# Tuning a nanobody against an Alkaliphilus carrier protein-like domain

The target is a putative Se/S carrier protein-like domain from Alkaliphilus: MENSKIYVIVFDSTHSAIAAEKCLKDKKIPNEIIPTPREITASCGLSIRFNIDSLKIIKEALQNGNISINGIYELKKQGNEKLVDKLI

The starting binder is a 124-residue nanobody: QVQLVESGGGLVQAGGSLKVSCAASGRTSSDDDNAWFRQAPGKEREFVSGIFNAGKLEYADSVKGRFTISRDNTKNTVSLQMDSLKPEDTAVYYCAAFVEDEDSDDPYAIKIYWGQGTQVTVSS

Modelled complex:
């Protein structure tokens, strides 16, 4: 079941989402803009998918750039259920 | 696989209006998320407007109140009505579709399809 998880940064504004993408790309941190997963309630429809191995450096980059986020979430599928866990 | 084709770009004077359209073909769904981005020469591509989560409308602050995004599922088109145009709106406008990647084993895989772009030029 190791391929059932994704990690996303969720935002409350489109401006913040675009700023975060640029910040991470400038630091060469792999990331991908995706629509905000339907399981997560947020005011912005854009989110960033990333590799969990980068969590620490992503947190530091966003903090240093003063970029506001809603949170960082883990989404996984366990059997027939979709589970959402807010990490931050 | 989805193919996206933009149309409707052109030259317009400041204060004018223009409508750009994006026709989707291939494997489309009314639940797909759609967006418009733009890129001016020497600048980064920026988000303009989108239809997300089965109808939630998003607009960049710079276009709010002037641009209107709409979607016609019977024609598989997404349109952007641009009113009160300014020279700073000059850019190539790209439509995008966010589609579940059926070729991936990852149940959350999203594939992004881009059109070729349509030029919008706003003269002063």

The target site spans a helix bearing Thr14 and Ile18, strands bearing Ile6, Pro35, Leu46 and Arg49, and a loop region that includes Arg38 and Ala42 through Gly45. The nanobody meets it with all three CDR loops and some framework.

Every structure and outcome here is a computed prediction about the interface, not a measurement. Numbering runs sequentially along each chain rather than following an antibody scheme. Each mutant carries swaps in the binder and is compared with the parent, the best design up to that point.

## CDR3 and CDR2 near the target's Pro35 and Ser43

Problem: Phe98 in CDR3 rests against the target's Pro35. What does F98L do?

Solution: It is predicted to be severely damaging, and the model cannot place the mutant with confidence. Aromatic rings stack well on proline, and leucine probably cannot supply that flat surface.

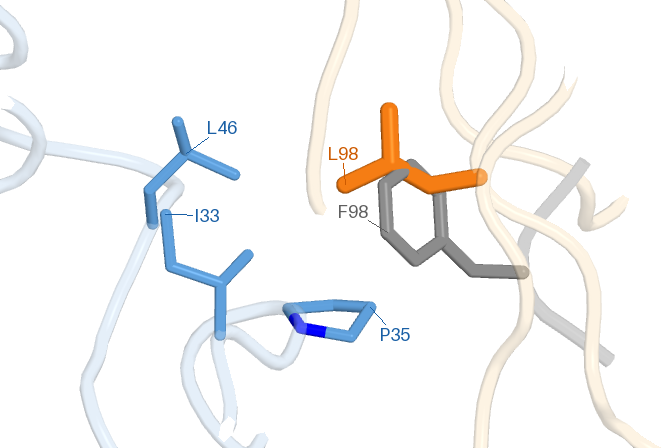
F98L beside target Ile33, Pro35 and Leu46, with the old side chain gray, the new one orange and target residues blue. These views use one predicted model apiece and draw its polar contacts as dashes; the text counts only contacts that most of the models share.

Problem: Lys56 in CDR2 hydrogen-bonds to the target backbone at Ala42 and Ser43. How does K56E fare?

Solution: The mutant is less likely to bind, by the model, and has no reliable pose. Backbone carbonyls need a hydrogen-bond donor, so replacing an amine with a carboxylate probably turns attraction into repulsion.

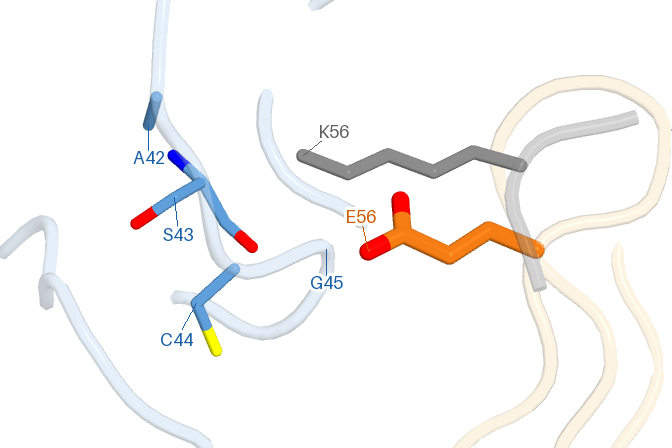
K56E beside target Ala42, Ser43, Cys44 and Gly45.

Problem: What happens with F98D, which replaces the ring on the target's Pro35 with an acid?

Solution: The prediction is heavy damage, again without a trustworthy pose. Aspartate likely loses the ring contact while putting a charge against a nonpolar surface.

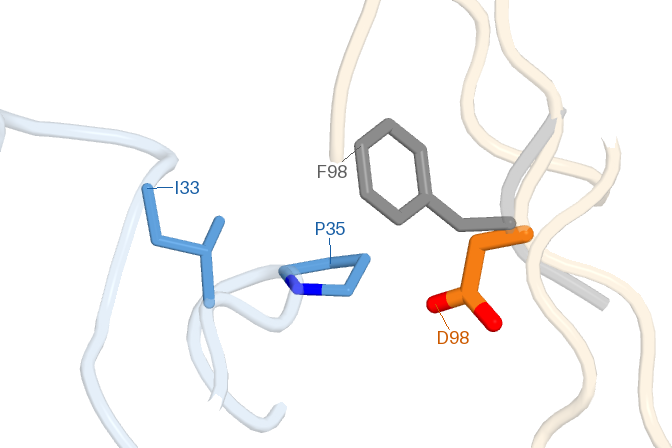
F98D laid onto the parent's pose, with target Ile33 and Pro35.

Problem: Ile110 in CDR3 only grazes the target's Pro35 and Arg49. Does I110V matter?

Solution: The swap is predicted to be tolerated, with no real gain, so the parent stays. Valine brushes target Glu32 and Pro35, and the binder's Glu58 picks up target Cys44. So light a contact probably has little to lose from one missing carbon.

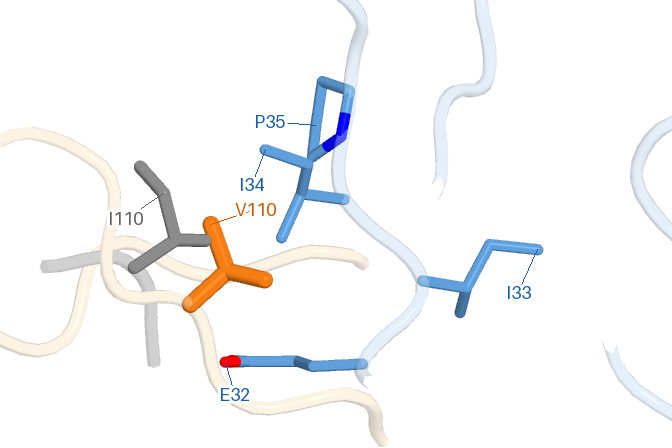
I110V beside target Glu32, Ile33, Ile34 and Pro35.

## CDR1 and the contacts of the neighboring loops

Problem: Ser30 in CDR1 has no lasting contact with the target. What comes of S30D?

Solution: This mutant is more likely to bind, by the model, and becomes the parent. Asp30 makes no steady contact either, but the binder's Glu100 gains a salt bridge to target Lys82. Any benefit seems indirect, and the local contacts do not explain it.

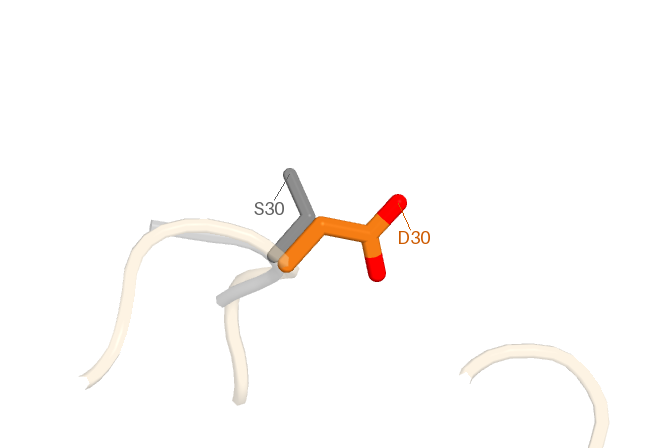
S30D, with no target residue close enough to be drawn.

Problem: With Asp30 in place, Phe98 still lies on the target's Pro35. How does F98L do in this setting?

Solution: Once more it is predicted to be severely damaging, and the pose is uncertain. The repeat suggests that being hydrophobic is not enough here.

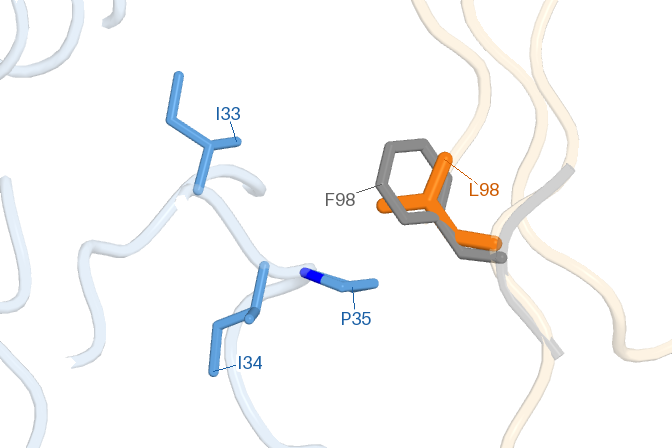
F98L beside target Ile33, Ile34 and Pro35.

Problem: Tyr108 in CDR3 touches target Ile6, Ile34 and Pro37 and hydrogen-bonds to the backbone of Pro35. What does Y108W change?

Solution: The model finds the mutant less likely to bind. Tryptophan lies against target Ile6, Leu75 and Lys82, without the hydrogen bond. The binder's Asn53 gains target Arg38, but its Glu100 salt bridge and Pro107's contact with target Ile6 disappear. The larger ring may not fit as tyrosine does.

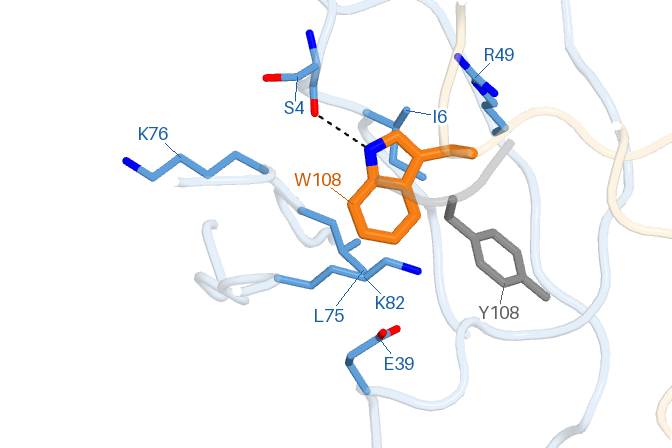
Y108W among target residues including Ile6, Leu75 and Lys82.

Problem: Glu58 in CDR2 hydrogen-bonds to target Thr14 and the Gly45 backbone, and sits against Cys44 and Gly45. What about E58T?

Solution: It is predicted to be damaging. Threonine touches target Thr14 but makes neither hydrogen bond, and the binder's Glu100 salt bridge is lost too. A short, neutral side chain seems a poor substitute for the carboxylate.

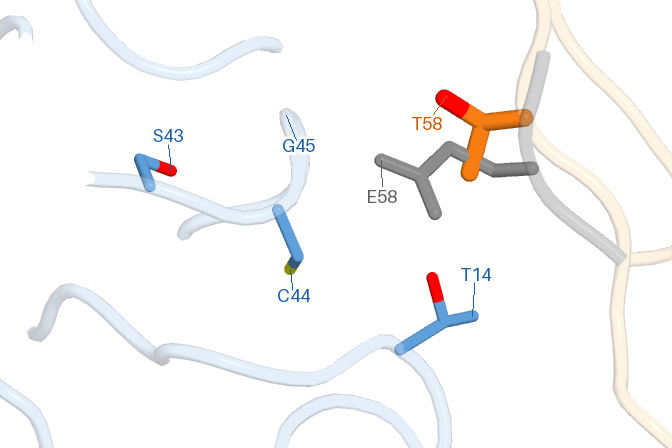
E58T beside target Thr14, Ser43, Cys44 and Gly45.

## CDR2 at the target's Gly45, and CDR3 at its Ile6

Problem: In CDR2, Phe52 covers target Pro35, Gly45 and Leu46, while Lys56 bonds to the backbone of Ala42 and Ser43. What does F52W+K56R do?

Solution: The pair is predicted to be advantageous and is carried into the new parent. The pose shifts, with Trp52 lying on target Thr14, Gly45 and Leu46, and Arg56 only skimming Ala42 and Ser43. The binder's Phe37 takes over target Ile18 from Phe47, and its Asn53 engages target Arg38. The broader ring may help, but this mutant cannot separate the swaps.

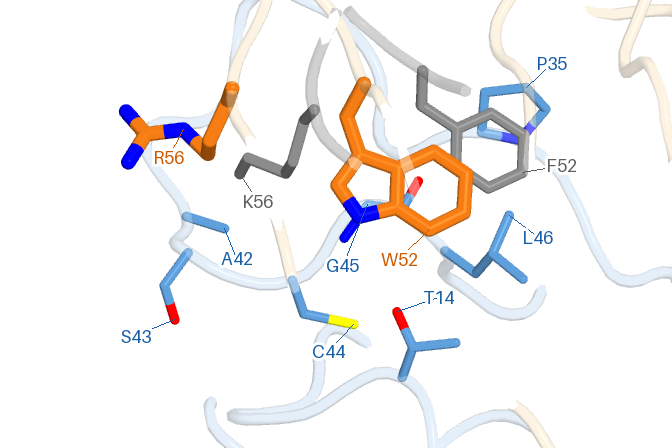
F52W+K56R with target residues including Thr14, Ser43, Gly45 and Leu46.

Problem: The binder's Glu58 now hydrogen-bonds to target Thr14 and its backbone. Tyr108 touches target Ile6, Pro37 and Leu75 and bonds to Glu39. How does E58D+Y108W fare?

Solution: By the model, it is less likely to bind. Asp58 bonds to target Thr14 and the Gly45 backbone. Trp108 spreads over target Ile6, Leu75, Lys76, Lys77 and Lys82 but lacks the Glu39 bond. Its earlier showing makes tryptophan a suspect, though either swap could contribute.

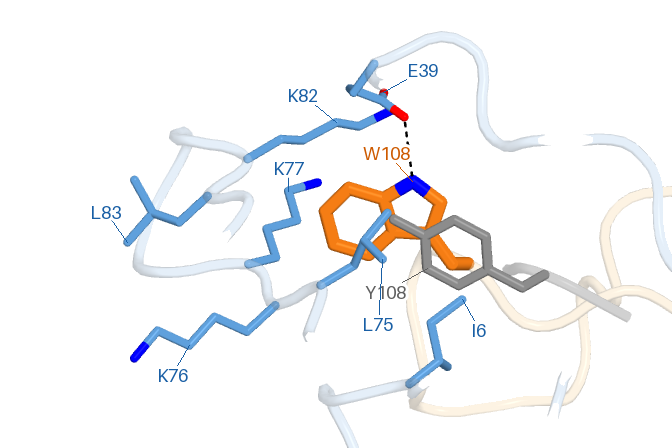
Y108W from this pair, with target residues including Ile6, Glu39, Leu75 and Lys82.

Problem: What does E58D do alone to the binder's hydrogen bonds with target Thr14?

Solution: It is predicted to be tolerated, about level with the parent, which is kept. The pose shifts, and Asp58 bonds to target Thr14 and the Gly45 backbone. A carboxylate of either length appears to serve, which points to Y108W as the likely liability in the pair.

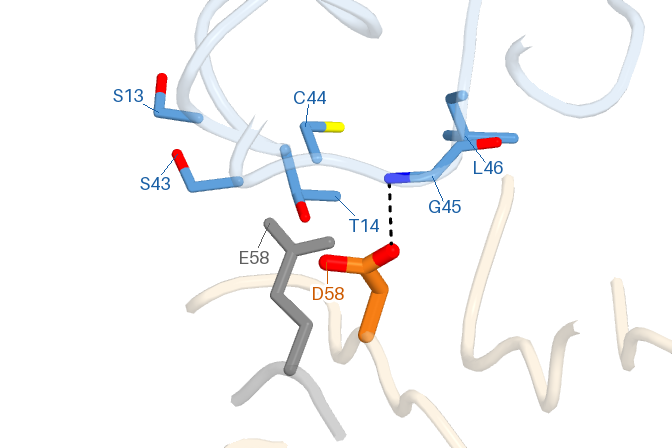
E58D with target residues including Thr14, Cys44 and Gly45.

Problem: The binder's Glu58 holds target Thr14, and its Phe98 touches target Pro35 and Leu46. What follows from E58S+F98Q?

Solution: This mutant is far less likely to bind, by the model, which settles on no dependable pose. Losing both the carboxylate and the ring is a plausible cause, but their shares cannot be separated.

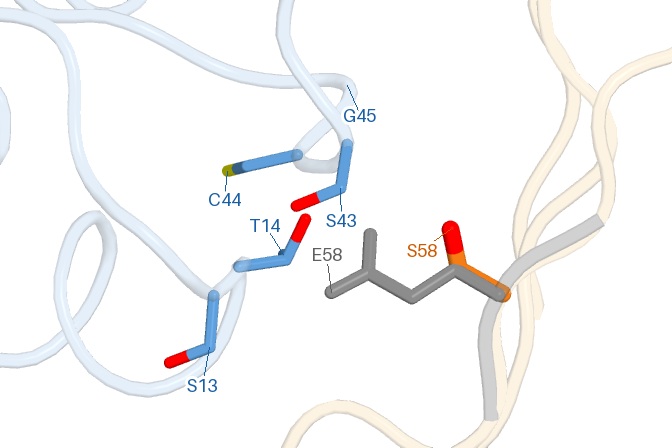
E58S from this pair, laid onto the parent's pose, with target residues including Thr14 and Gly45.

Problem: Y108G removes the binder side chain that touches target Ile6, Pro37, Leu75 and Glu39. What is the effect?

Solution: The swap is predicted to be damaging. The pose moves, and glycine makes only glancing contact with target Ile6 and Arg49. Since tryptophan also falls short, tyrosine's size and hydroxyl probably both suit this patch.

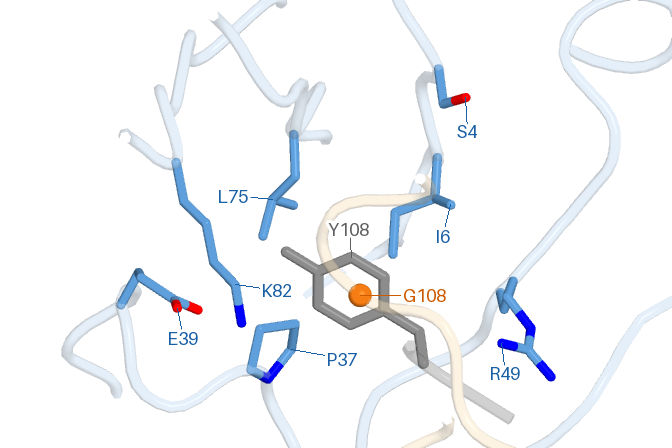
Y108G with target residues including Ile6, Pro37, Glu39 and Leu75.

Problem: The binder's Trp52 lies on target Thr14, Gly45 and Leu46. What happens with W52F, which leaves Arg56 in place?

Solution: Severe damage is predicted. Phenylalanine keeps target Gly45 and Leu46 but misses Thr14. The binder also loses contacts from Glu58 to the Thr14 backbone, Phe98 to Leu46 and Tyr108 to Glu39. Tryptophan thus probably drove the earlier paired gain, perhaps by steadying the surrounding interface.

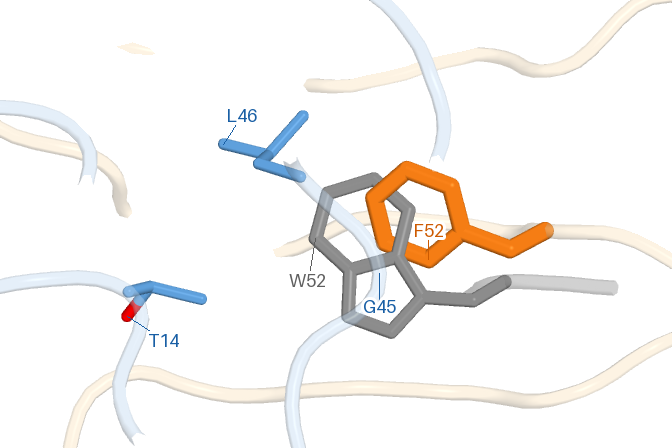
W52F beside target Thr14, Gly45 and Leu46.

## CDR3 and CDR1 at the target's charged residues

Problem: Asp106 in CDR3 forms a salt bridge with the target's Arg49. What does D106G do?

Solution: The mutant is more likely to bind, by the model, and becomes the parent. Gly106 merely brushes target Lys77, but the pose shifts. Binder framework residues Glu44 and Arg45 reach target Lys25, and Phe37 moves from target Ile18 to Ile33, while some Thr14 contacts go. Glycine's flexibility may allow an arrangement worth more than the salt bridge.

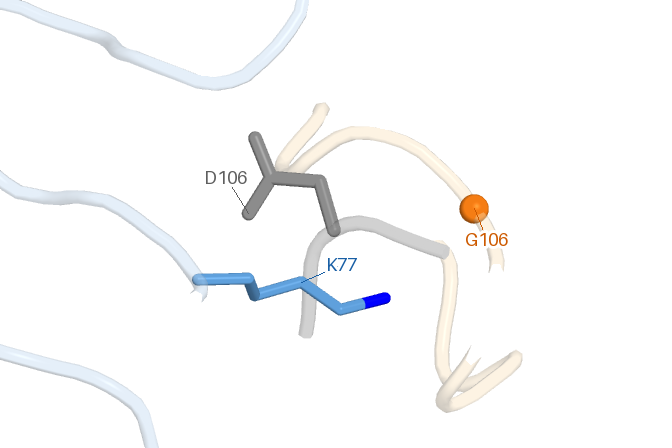
D106G near target Lys77, with the old binder laid onto the new pose.

Problem: Ile112 in CDR3 leans on the target's Glu32. How does I112R fare?

Solution: It is predicted to be damaging. Arginine adds a salt bridge to target Glu32 and a bond to the Ile33 backbone, while the binder's Glu44 loses target Lys25. The contacts do not readily explain the result, though exposed charge pairs often gain little against water.

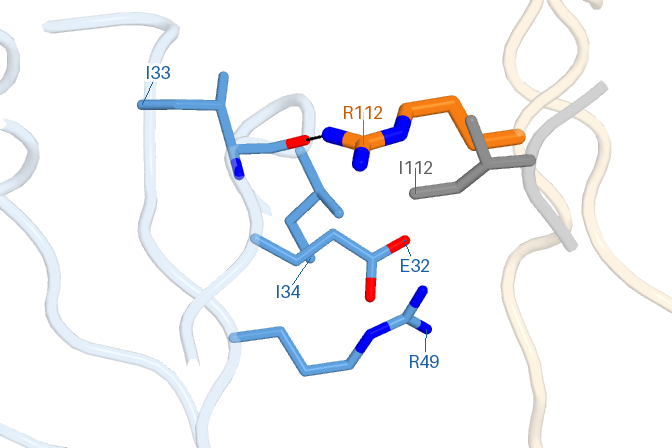
I112R beside target Glu32, Ile33, Ile34 and Arg49.

Problem: Asp33 in CDR1 touches target Pro35 and pairs with Arg38. Glu100 in CDR3 pairs with target Lys82 but sits near the like-charged Glu39. What does D33Y+E100Y do?

Solution: By the model, the mutant is much less likely to bind. Tyr33 keeps target Pro35, and Tyr100 hardly reaches it. Both salt bridges vanish, as do contacts from the binder's Asp31 and Asn53 to target Arg38. These losses probably outweigh any relief of repulsion, though neither swap is isolated.

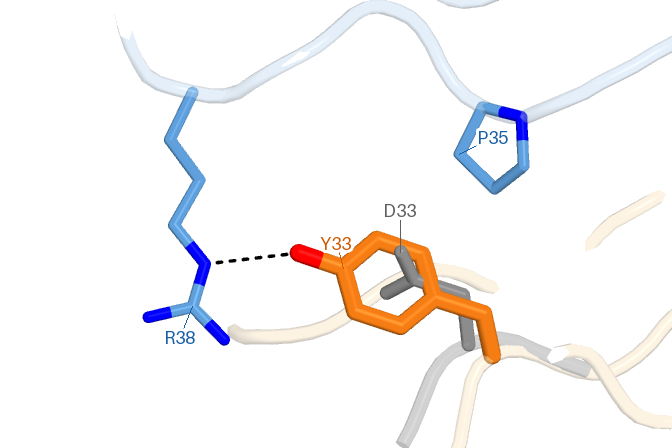
D33Y from this pair, beside target Pro35 and Arg38.

## The interface as a whole

The best design carries S30D+F52W+K56R+D106G: QVQLVESGGGLVQAGGSLKVSCAASGRTSDDDDNAWFRQAPGKEREFVSGIWNAGRLEYADSVKGRFTISRDNTKNTVSLQMDSLKPEDTAVYYCAAFVEDEDSDGPYAIKIYWGQGTQVTVSS

It is far more likely to bind than the starting nanobody, by the model, although its predicted interface is only moderately confident.

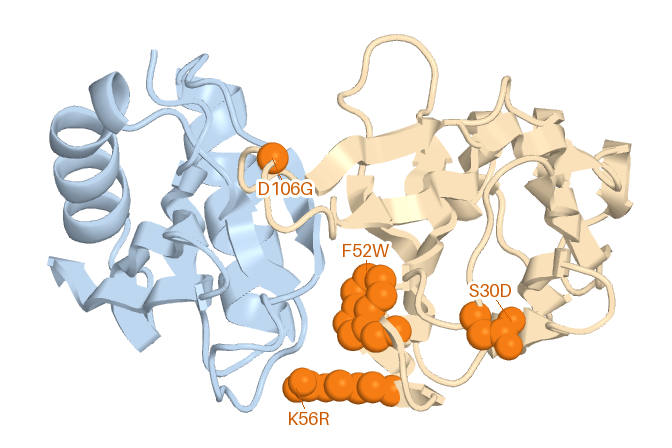
The final complex, with the target pale blue, the binder pale orange and side chains that differ from the start as orange spheres.

The predictions favor aromatic rings of particular sizes on the binder: Phe98 on target Pro35, Trp52 across target Gly45 and Leu46, and Tyr108 on target Ile6 and Leu75. They disfavor leucine or aspartate at 98, phenylalanine at 52, and tryptophan or glycine at 108.

Among the polar contacts, they favor an acid at binder position 58 for target Thr14 and Gly45, and a basic hydrogen-bond donor rather than glutamate at 56 for the target backbone near Ser43. They also favor keeping Asp33 and Glu100, tested only together, opposite target Arg38 and Lys82.

Elsewhere in the binder, aspartate at 30 and glycine at 106 appear to help indirectly, and 110 accepts isoleucine or valine. The predictions argue against adding salt bridges for their own sake: the design fares better without one at 106 and worse with one at 112.